Interviewer: The site on the Vibrio flagellar rod protein FlaI poses a mixed chemical problem: its helices display hydrophobic side chains, which need covering, beside acidic ones, which need water or polar partners.

The target sequence is: MHLRSEFEQLLDVFCEVNHNMSDCLIQEEIDTEEITSLVDTREQLLQKLLQLISQNGQLASLDKWQNAIEETQAIAGLMQEKTNQIGLSLRKYQHGKRSVQQYRKFI

The starting nanobody, numbered sequentially rather than by an antibody scheme, is: EVKLVESGGGLVQPGGSLRLSCAASGFTIRLYIMGWYRQTPGKQRDLVADIFSPALLTYGDSVKGRFTISRDNTKNTVYLQMNSLKPEDTAVYYCARDRRLGSPEGAYWGQGTQVTVSS

The two are predicted to dock like this:
Amino acid sequence: MHLRSEFEQLLDVFCEVNHNMSDCLIQEEIDTEEITSLVDTREQLLQKLLQLISQNGQLASLDKWQNAIEETQAIAGLMQEKTNQIGLSLRKYQHGKRSVQQYRKFI
Amino acid sequence: EVKLVESGGGLVQPGGSLRLSCAASGFTIRLYIMGWYRQTPGKQRDLVADIFSPALLTYGDSVKGRFTISRDNTKNTVYLQMNSLKPEDTAVYYCARDRRLGSPEGAYWGQGTQVTVSS
């Protein structure tokens, strides 16, 4: 009971972070600091969720967990698509001051 | 430009309370992990507490049960309620935007506010 409740609360936040990432990625101008922060936050949530699953493997069978993983994979595809677009924009501004390093975070 | 301004520090007797505030400007805190750290002379900055949401927060072991971190996204402000203060809580307290994957430095820091717990 306590372990499952903690897992579901963390999973709710994980799903909210995924939703926020999707919202950021569909914007005309993508805020790279926000996406980077959200990726880091999601990684922290993932480590906690996996720790709980290691204590009770049945948590990985929950529909909400399975749906969250599928959503994460869909967002990874969207990030790859938008990273290519961001990379093209950075090449257009190669004579400018943009750092190629920001592009690398999303591949 | 990112700026964090801490306030609310001061001198207080053991067992007393203080509330710290961190006003953020140059960004909105909503999508970031925000935190409080503290430092005594000659030591590294220690995590006091951080928060993304009420379901995702961390407290240092020595402050758990006595301190409460909170955030108000509409005021772009982070708070630290410090109760049952002890002399060992004496330190400079810093507000921080937590480290992020891909940032060379990661965290942004305020200038700090002194908290002194003494008779």

How do they meet?

Designer: All structures and binding outcomes here are computed predictions, not measurements. In the binder's CDR1 loop, Leu31, Tyr32 and Ile33 lie along the target helix bearing Glu34, Ser37 and Thr41. In CDR2, Phe52 covers target Val13, Val17 and Thr41, while Leu56 meets target Leu45 and Lys48. In CDR3, Arg97 forms a salt bridge with target Glu33.

Interviewer: Is a variant with phenylalanine 52 to leucine and arginine 100 to glutamate predicted to be the better binder?

Designer: No, it is predicted far worse. The pose shifts, and Leu52 gives up target Val13 and Val17 for Leu45. Glu100, in CDR3, pairs with target Lys97, but that apparently falls short of compensating. Neither mutation can be blamed alone, and the start remains the baseline.

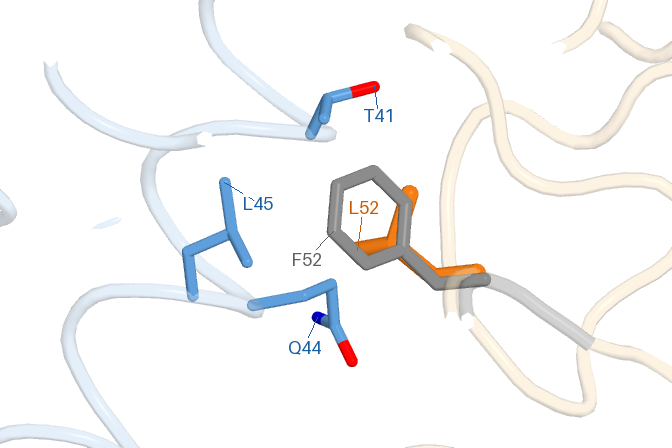
Phenylalanine 52 to leucine by target Thr41, Gln44 and Leu45 (blue), with the old side chain (gray) overlaid on the pose of the new (orange). In every panel, a dashed line is a polar contact in that particular model; some don't hold up in repeat predictions, and the text doesn't count them.

Interviewer: Would isoleucine 33 to tyrosine make binding worse or better?

Designer: Far worse, by prediction. Ile33 rests against target Thr41, whereas the variant cannot be placed reliably. The ring may be too bulky, though there are no dependable contacts to confirm that.

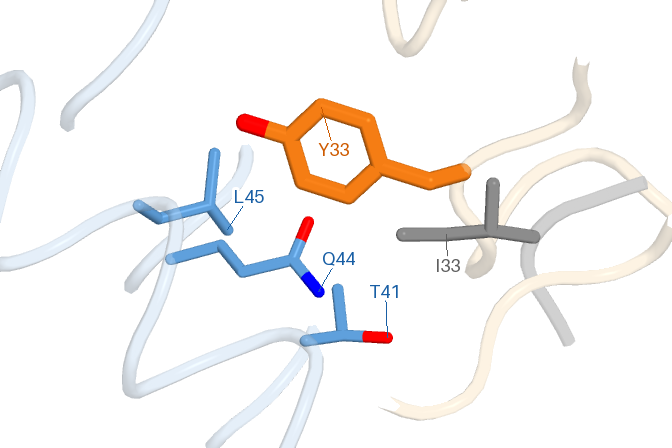
Isoleucine 33 to tyrosine, with target Thr41, Gln44 and Leu45.

Interviewer: Does phenylalanine 52 to leucine with leucine 101 to arginine raise, lower or preserve binding?

Designer: It roughly preserves predicted binding, so the baseline stays. In a shifted pose, Leu52 again leaves the target valines, and CDR3 position 101 loses target Asp40. Binder Arg97 loses its salt bridge while Arg30 gains one with target Glu16, perhaps offsetting the losses.

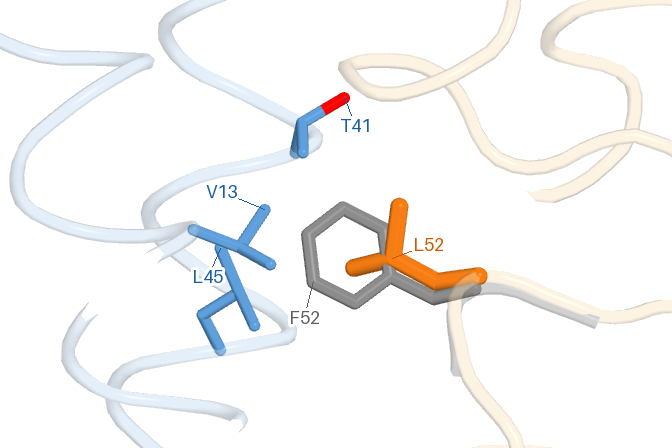
Phenylalanine 52 to leucine near target Val13, Thr41 and Leu45, with the old binder overlaid on the new pose.

Interviewer: Leucine 31 to serine: keep or toss?

Designer: Keep; predicted binding improves, making this the baseline. Leucine sits against target Asn20, Glu34 and Leu38. Serine lets go of Asn20, retains the backbone hydrogen bond to target Ser37 and adds a hydrogen bond to Glu34. A small hydroxyl group plausibly suits this acidic neighborhood. Binder Arg30 and Arg99 also gain salt bridges with target Asp23 and Asp40, respectively.

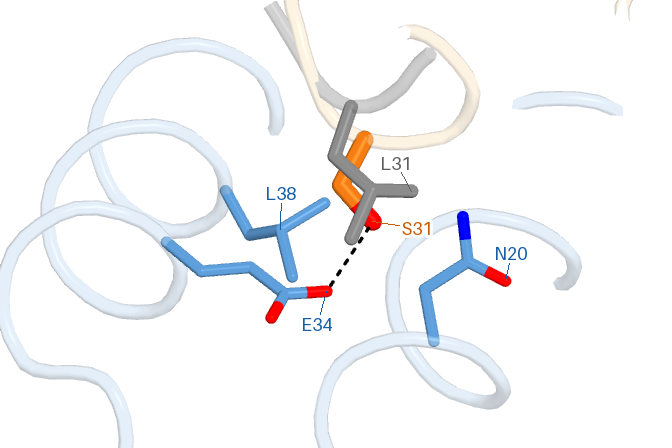
Leucine 31 to serine, with target Asn20, Glu34 and Leu38.

Interviewer: If serine 31 to glutamine and tyrosine 32 to lysine were the only differences, would binding remain the same?

Designer: No, it is expected to fall sharply. Both baseline residues hydrogen-bond to target Glu34, and without them no trustworthy pose emerges. Long, flexible side chains may fit poorly here, even with a charge that complements the target.

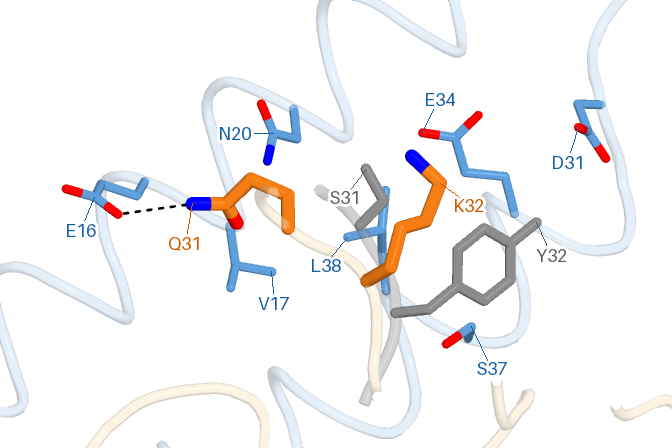
Serine 31 to glutamine and tyrosine 32 to lysine, with target residues including Asn20, Glu34 and Ser37.

Interviewer: How do arginine 30 to lysine and phenylalanine 52 to leucine alter the interaction?

Designer: The modelled interaction is greatly diminished. Arg30 engages target Asn20 and Asp23, whereas Lys30 rests against Glu16. Leu52 loses target Val17 and Thr41 and picks up Leu45. The pose shifts and CDR1 hydrogen bonds disappear, suggesting that the disturbance spreads beyond the mutated positions.

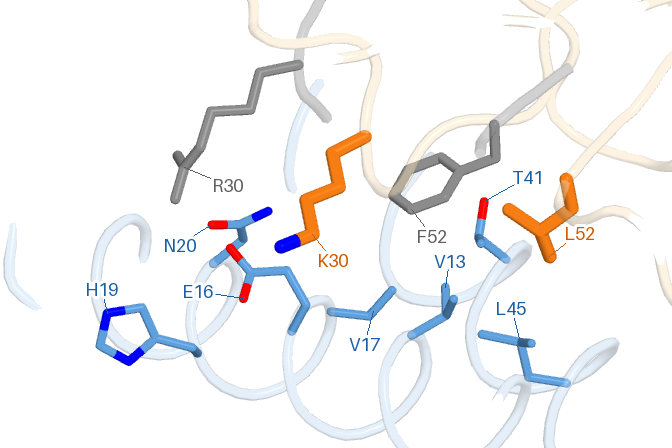
Arginine 30 to lysine and phenylalanine 52 to leucine, with target residues including Val13, Glu16 and Leu45.

Interviewer: Is phenylalanine 52 to leucine with arginine 100 to aspartate predicted to bind better?

Designer: No, much worse. Asp100 hydrogen-bonds to target Gln44, which arginine leans against, but Leu52 misses target Val17. Binder Leu56 also trades target Leu45 and Lys48 for Leu10. Altered packing and added negative charge near an acidic surface could both contribute.

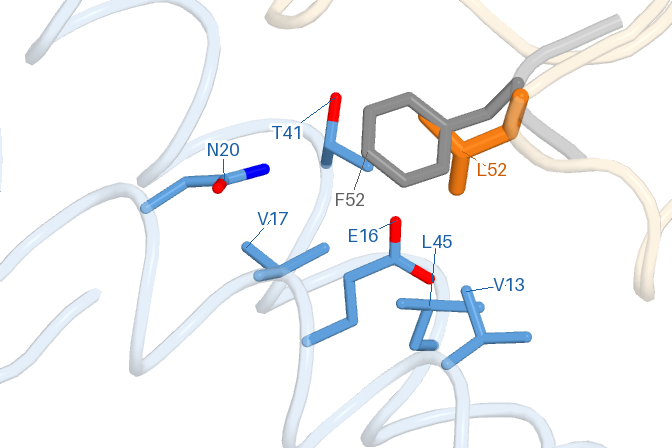
Phenylalanine 52 to leucine, with target residues including Val13, Val17, Thr41 and Leu45.

Interviewer: Would arginine 100 to tyrosine with leucine 101 to glutamate make binding worse or better?

Designer: Neither, in the prediction, so the baseline holds. Both positions lose hold of target Gln44, and binder Arg99 loses its salt bridge with target Asp40. The contacts do not explain why this costs so little.

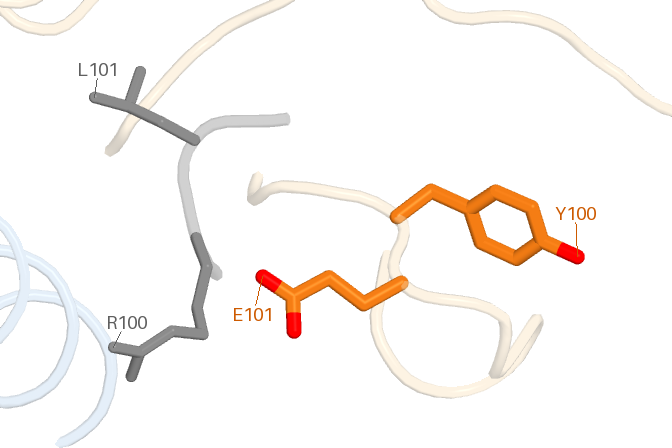
Arginine 100 to tyrosine and leucine 101 to glutamate, with the old binder overlaid on the new pose and no target residue close enough to draw.

Interviewer: Do arginine 30 to lysine and threonine 58 to asparagine raise, lower or preserve binding?

Designer: They preserve computed binding, and neither is carried forward. Lys30 only grazes target Asn20 and lacks arginine's bridge to Asp23, so that bridge seems dispensable here. Position 58, in CDR2, makes no consistent contact either way.

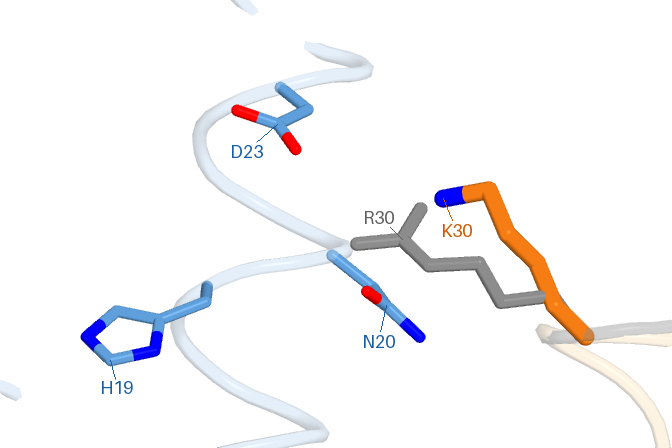
Arginine 30 to lysine, with target His19, Asn20 and Asp23.

Interviewer: Leucine 56 to phenylalanine with proline 104 to asparagine: keep or toss?

Designer: Keep; predicted binding improves, and both join the baseline. Phe56 retains target Leu45 and Lys48 and also reaches Val13 and Thr41, so the broader ring plausibly covers more hydrophobic surface. Position 104, in CDR3, has no lasting contact before or after, but replacing proline can change a loop's flexibility, so the credit stays with the pair.

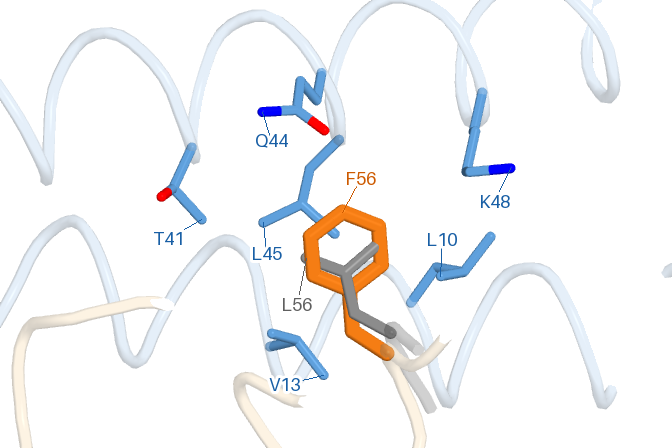
Leucine 56 to phenylalanine, with target residues including Val13, Thr41, Leu45 and Lys48.

Interviewer: With isoleucine 29 to phenylalanine and aspartate 98 to threonine, would binding remain the same?

Designer: No, it is predicted to increase, and both enter the baseline. Position 29, in CDR1, makes no stable contact either way, and Thr98, in CDR3, just begins to brush target Ser37. Their neighbors gain more: binder Thr28 settles against target Glu34, and Arg99 against target Ser37 and Asp40. Loop reshaping or removal of a negative charge might be responsible.

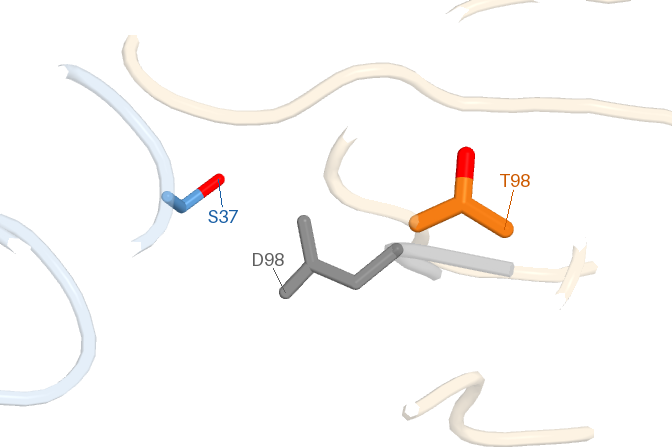
Aspartate 98 to threonine, with target Ser37.

Interviewer: How do tyrosine 32 to proline and arginine 99 to glutamate alter the interaction?

Designer: They severely weaken it in the prediction. Pro32 only skims target Ser37 and loses tyrosine's hydrogen bond to the target Glu34 backbone. Glu99 puts a negative charge beside target Asp40, where arginine forms a salt bridge. Lost packing and repulsion are both plausible causes.

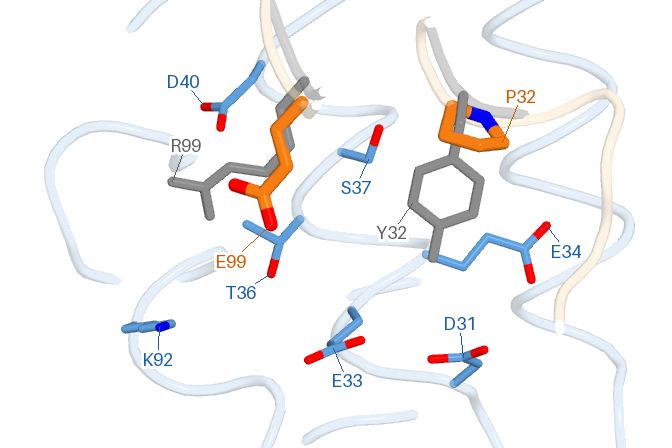
Tyrosine 32 to proline and arginine 99 to glutamate, with target residues including Glu34, Ser37 and Asp40.

Interviewer: Is the variant with serine 53 to threonine and tyrosine 108 to threonine predicted to be better?

Designer: No, predicted comparable, so the baseline stands. Thr53, in CDR2, sits against target Val13, which serine scarcely reaches. Thr108, in CDR3, loses tyrosine's hydrogen bond and packing with target Glu33. The gain and loss may cancel.

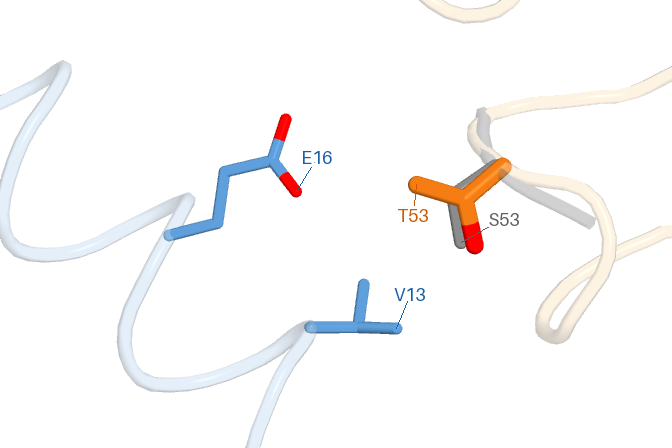
Serine 53 to threonine, with target Val13 and Glu16.

Interviewer: Would tyrosine 108 to arginine make binding worse or better?

Designer: Neither is expected, and tyrosine stays. Arginine replaces the hydrogen bond and packing at target Glu33 with a salt bridge, apparently an even exchange.

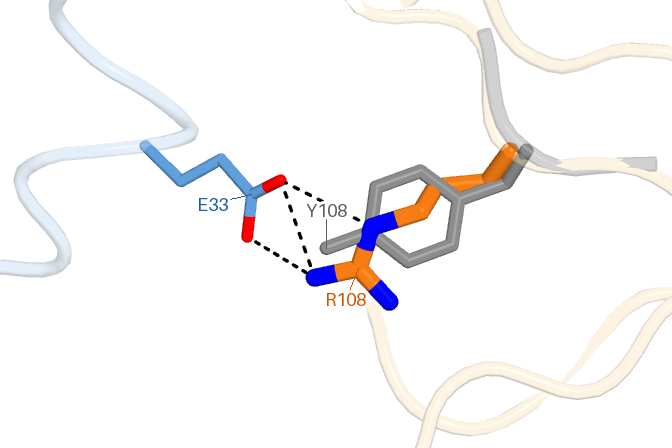
Tyrosine 108 to arginine, with target Glu33.

Interviewer: Do serine 31 to histidine and serine 53 to isoleucine raise, lower or preserve binding?

Designer: They lower predicted binding. His31 keeps the hydrogen bond to target Glu34 and reaches Asn20, while Ile53 makes firmer contact with target Val13. However, binder Thr28 and Arg30 lose their packing against target Glu34 and Asn20, respectively. The added bulk may displace its neighbors.

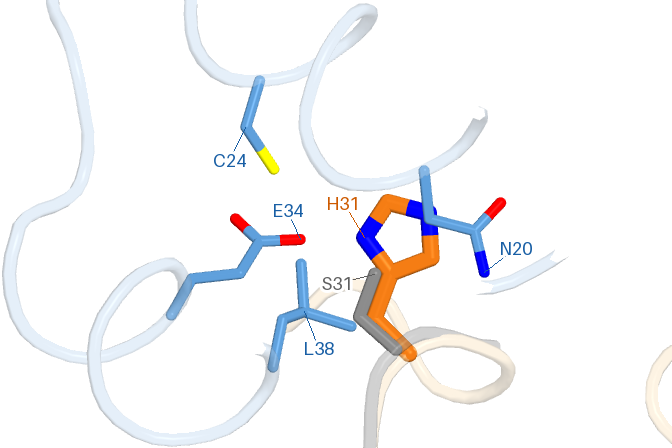
Serine 31 to histidine, with target Asn20, Cys24, Glu34 and Leu38.

Interviewer: Threonine 98 to leucine: keep or toss?

Designer: Either; predicted binding is about the same, so threonine stays. Both residues only graze target Ser37. Binder Arg99 loses its packing and a backbone hydrogen bond to target Thr41, and the contacts leave this tolerance unexplained.

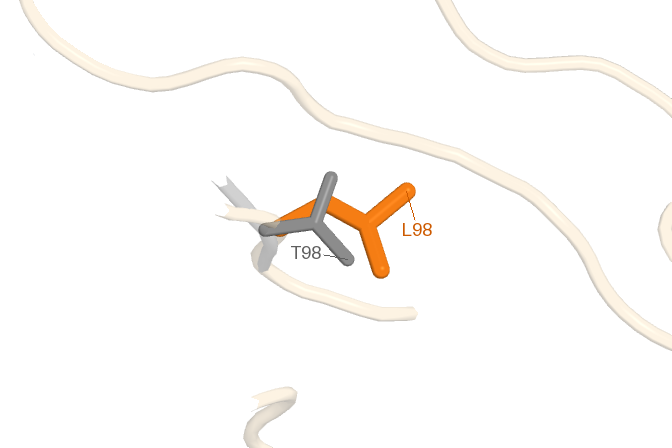
Threonine 98 to leucine, with no target residue close enough to draw.

Interviewer: Which design comes out best overall?

Designer: The one combining leucine 31 to serine, leucine 56 to phenylalanine, proline 104 to asparagine, isoleucine 29 to phenylalanine and aspartate 98 to threonine. It is predicted to bind far better than the start, with a confidently modelled interface.

Its sequence is: EVKLVESGGGLVQPGGSLRLSCAASGFTFRSYIMGWYRQTPGKQRDLVADIFSPAFLTYGDSVKGRFTISRDNTKNTVYLQMNSLKPEDTAVYYCARTRRLGSNEGAYWGQGTQVTVSS

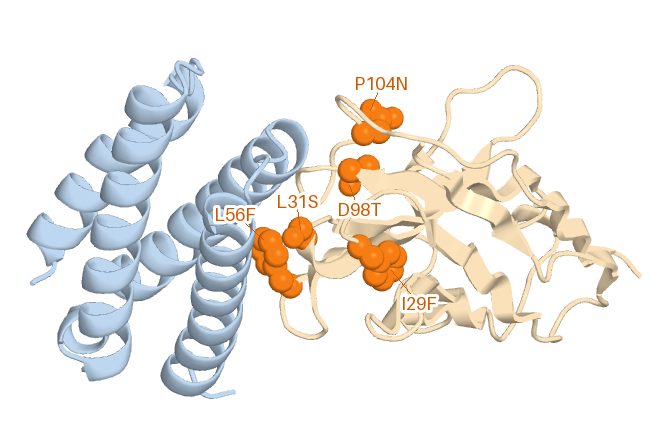
The whole final complex, with the target pale blue, the binder pale orange and side chains that differ from the start as orange spheres.

Interviewer: What does this target want from a binder?

Designer: The predictions favor aromatic rings at binder positions 52 and 56, covering target Val13, Val17, Thr41 and Leu45. Beside target Glu34 they favor small, polar Ser31, the only gain traced to a single mutation, together with Tyr32. Binder Arg30, Arg97 and Arg99 complement target Asp23, Glu33 and Asp40, although each bridge disappears in some variant without evident cost. Phe29, Thr98 and Asn104 may help the binder indirectly, and positions 98 and 108 tolerate alternatives.

They disfavor tyrosine at binder position 33. With less certainty, because the mutations come in pairs, they also argue against bulk at 31, replacing Tyr32, and acidic residues at 99 or 100. Leucine at 52 is risky too: one pairing tolerates it, but the others are predicted to bind far worse.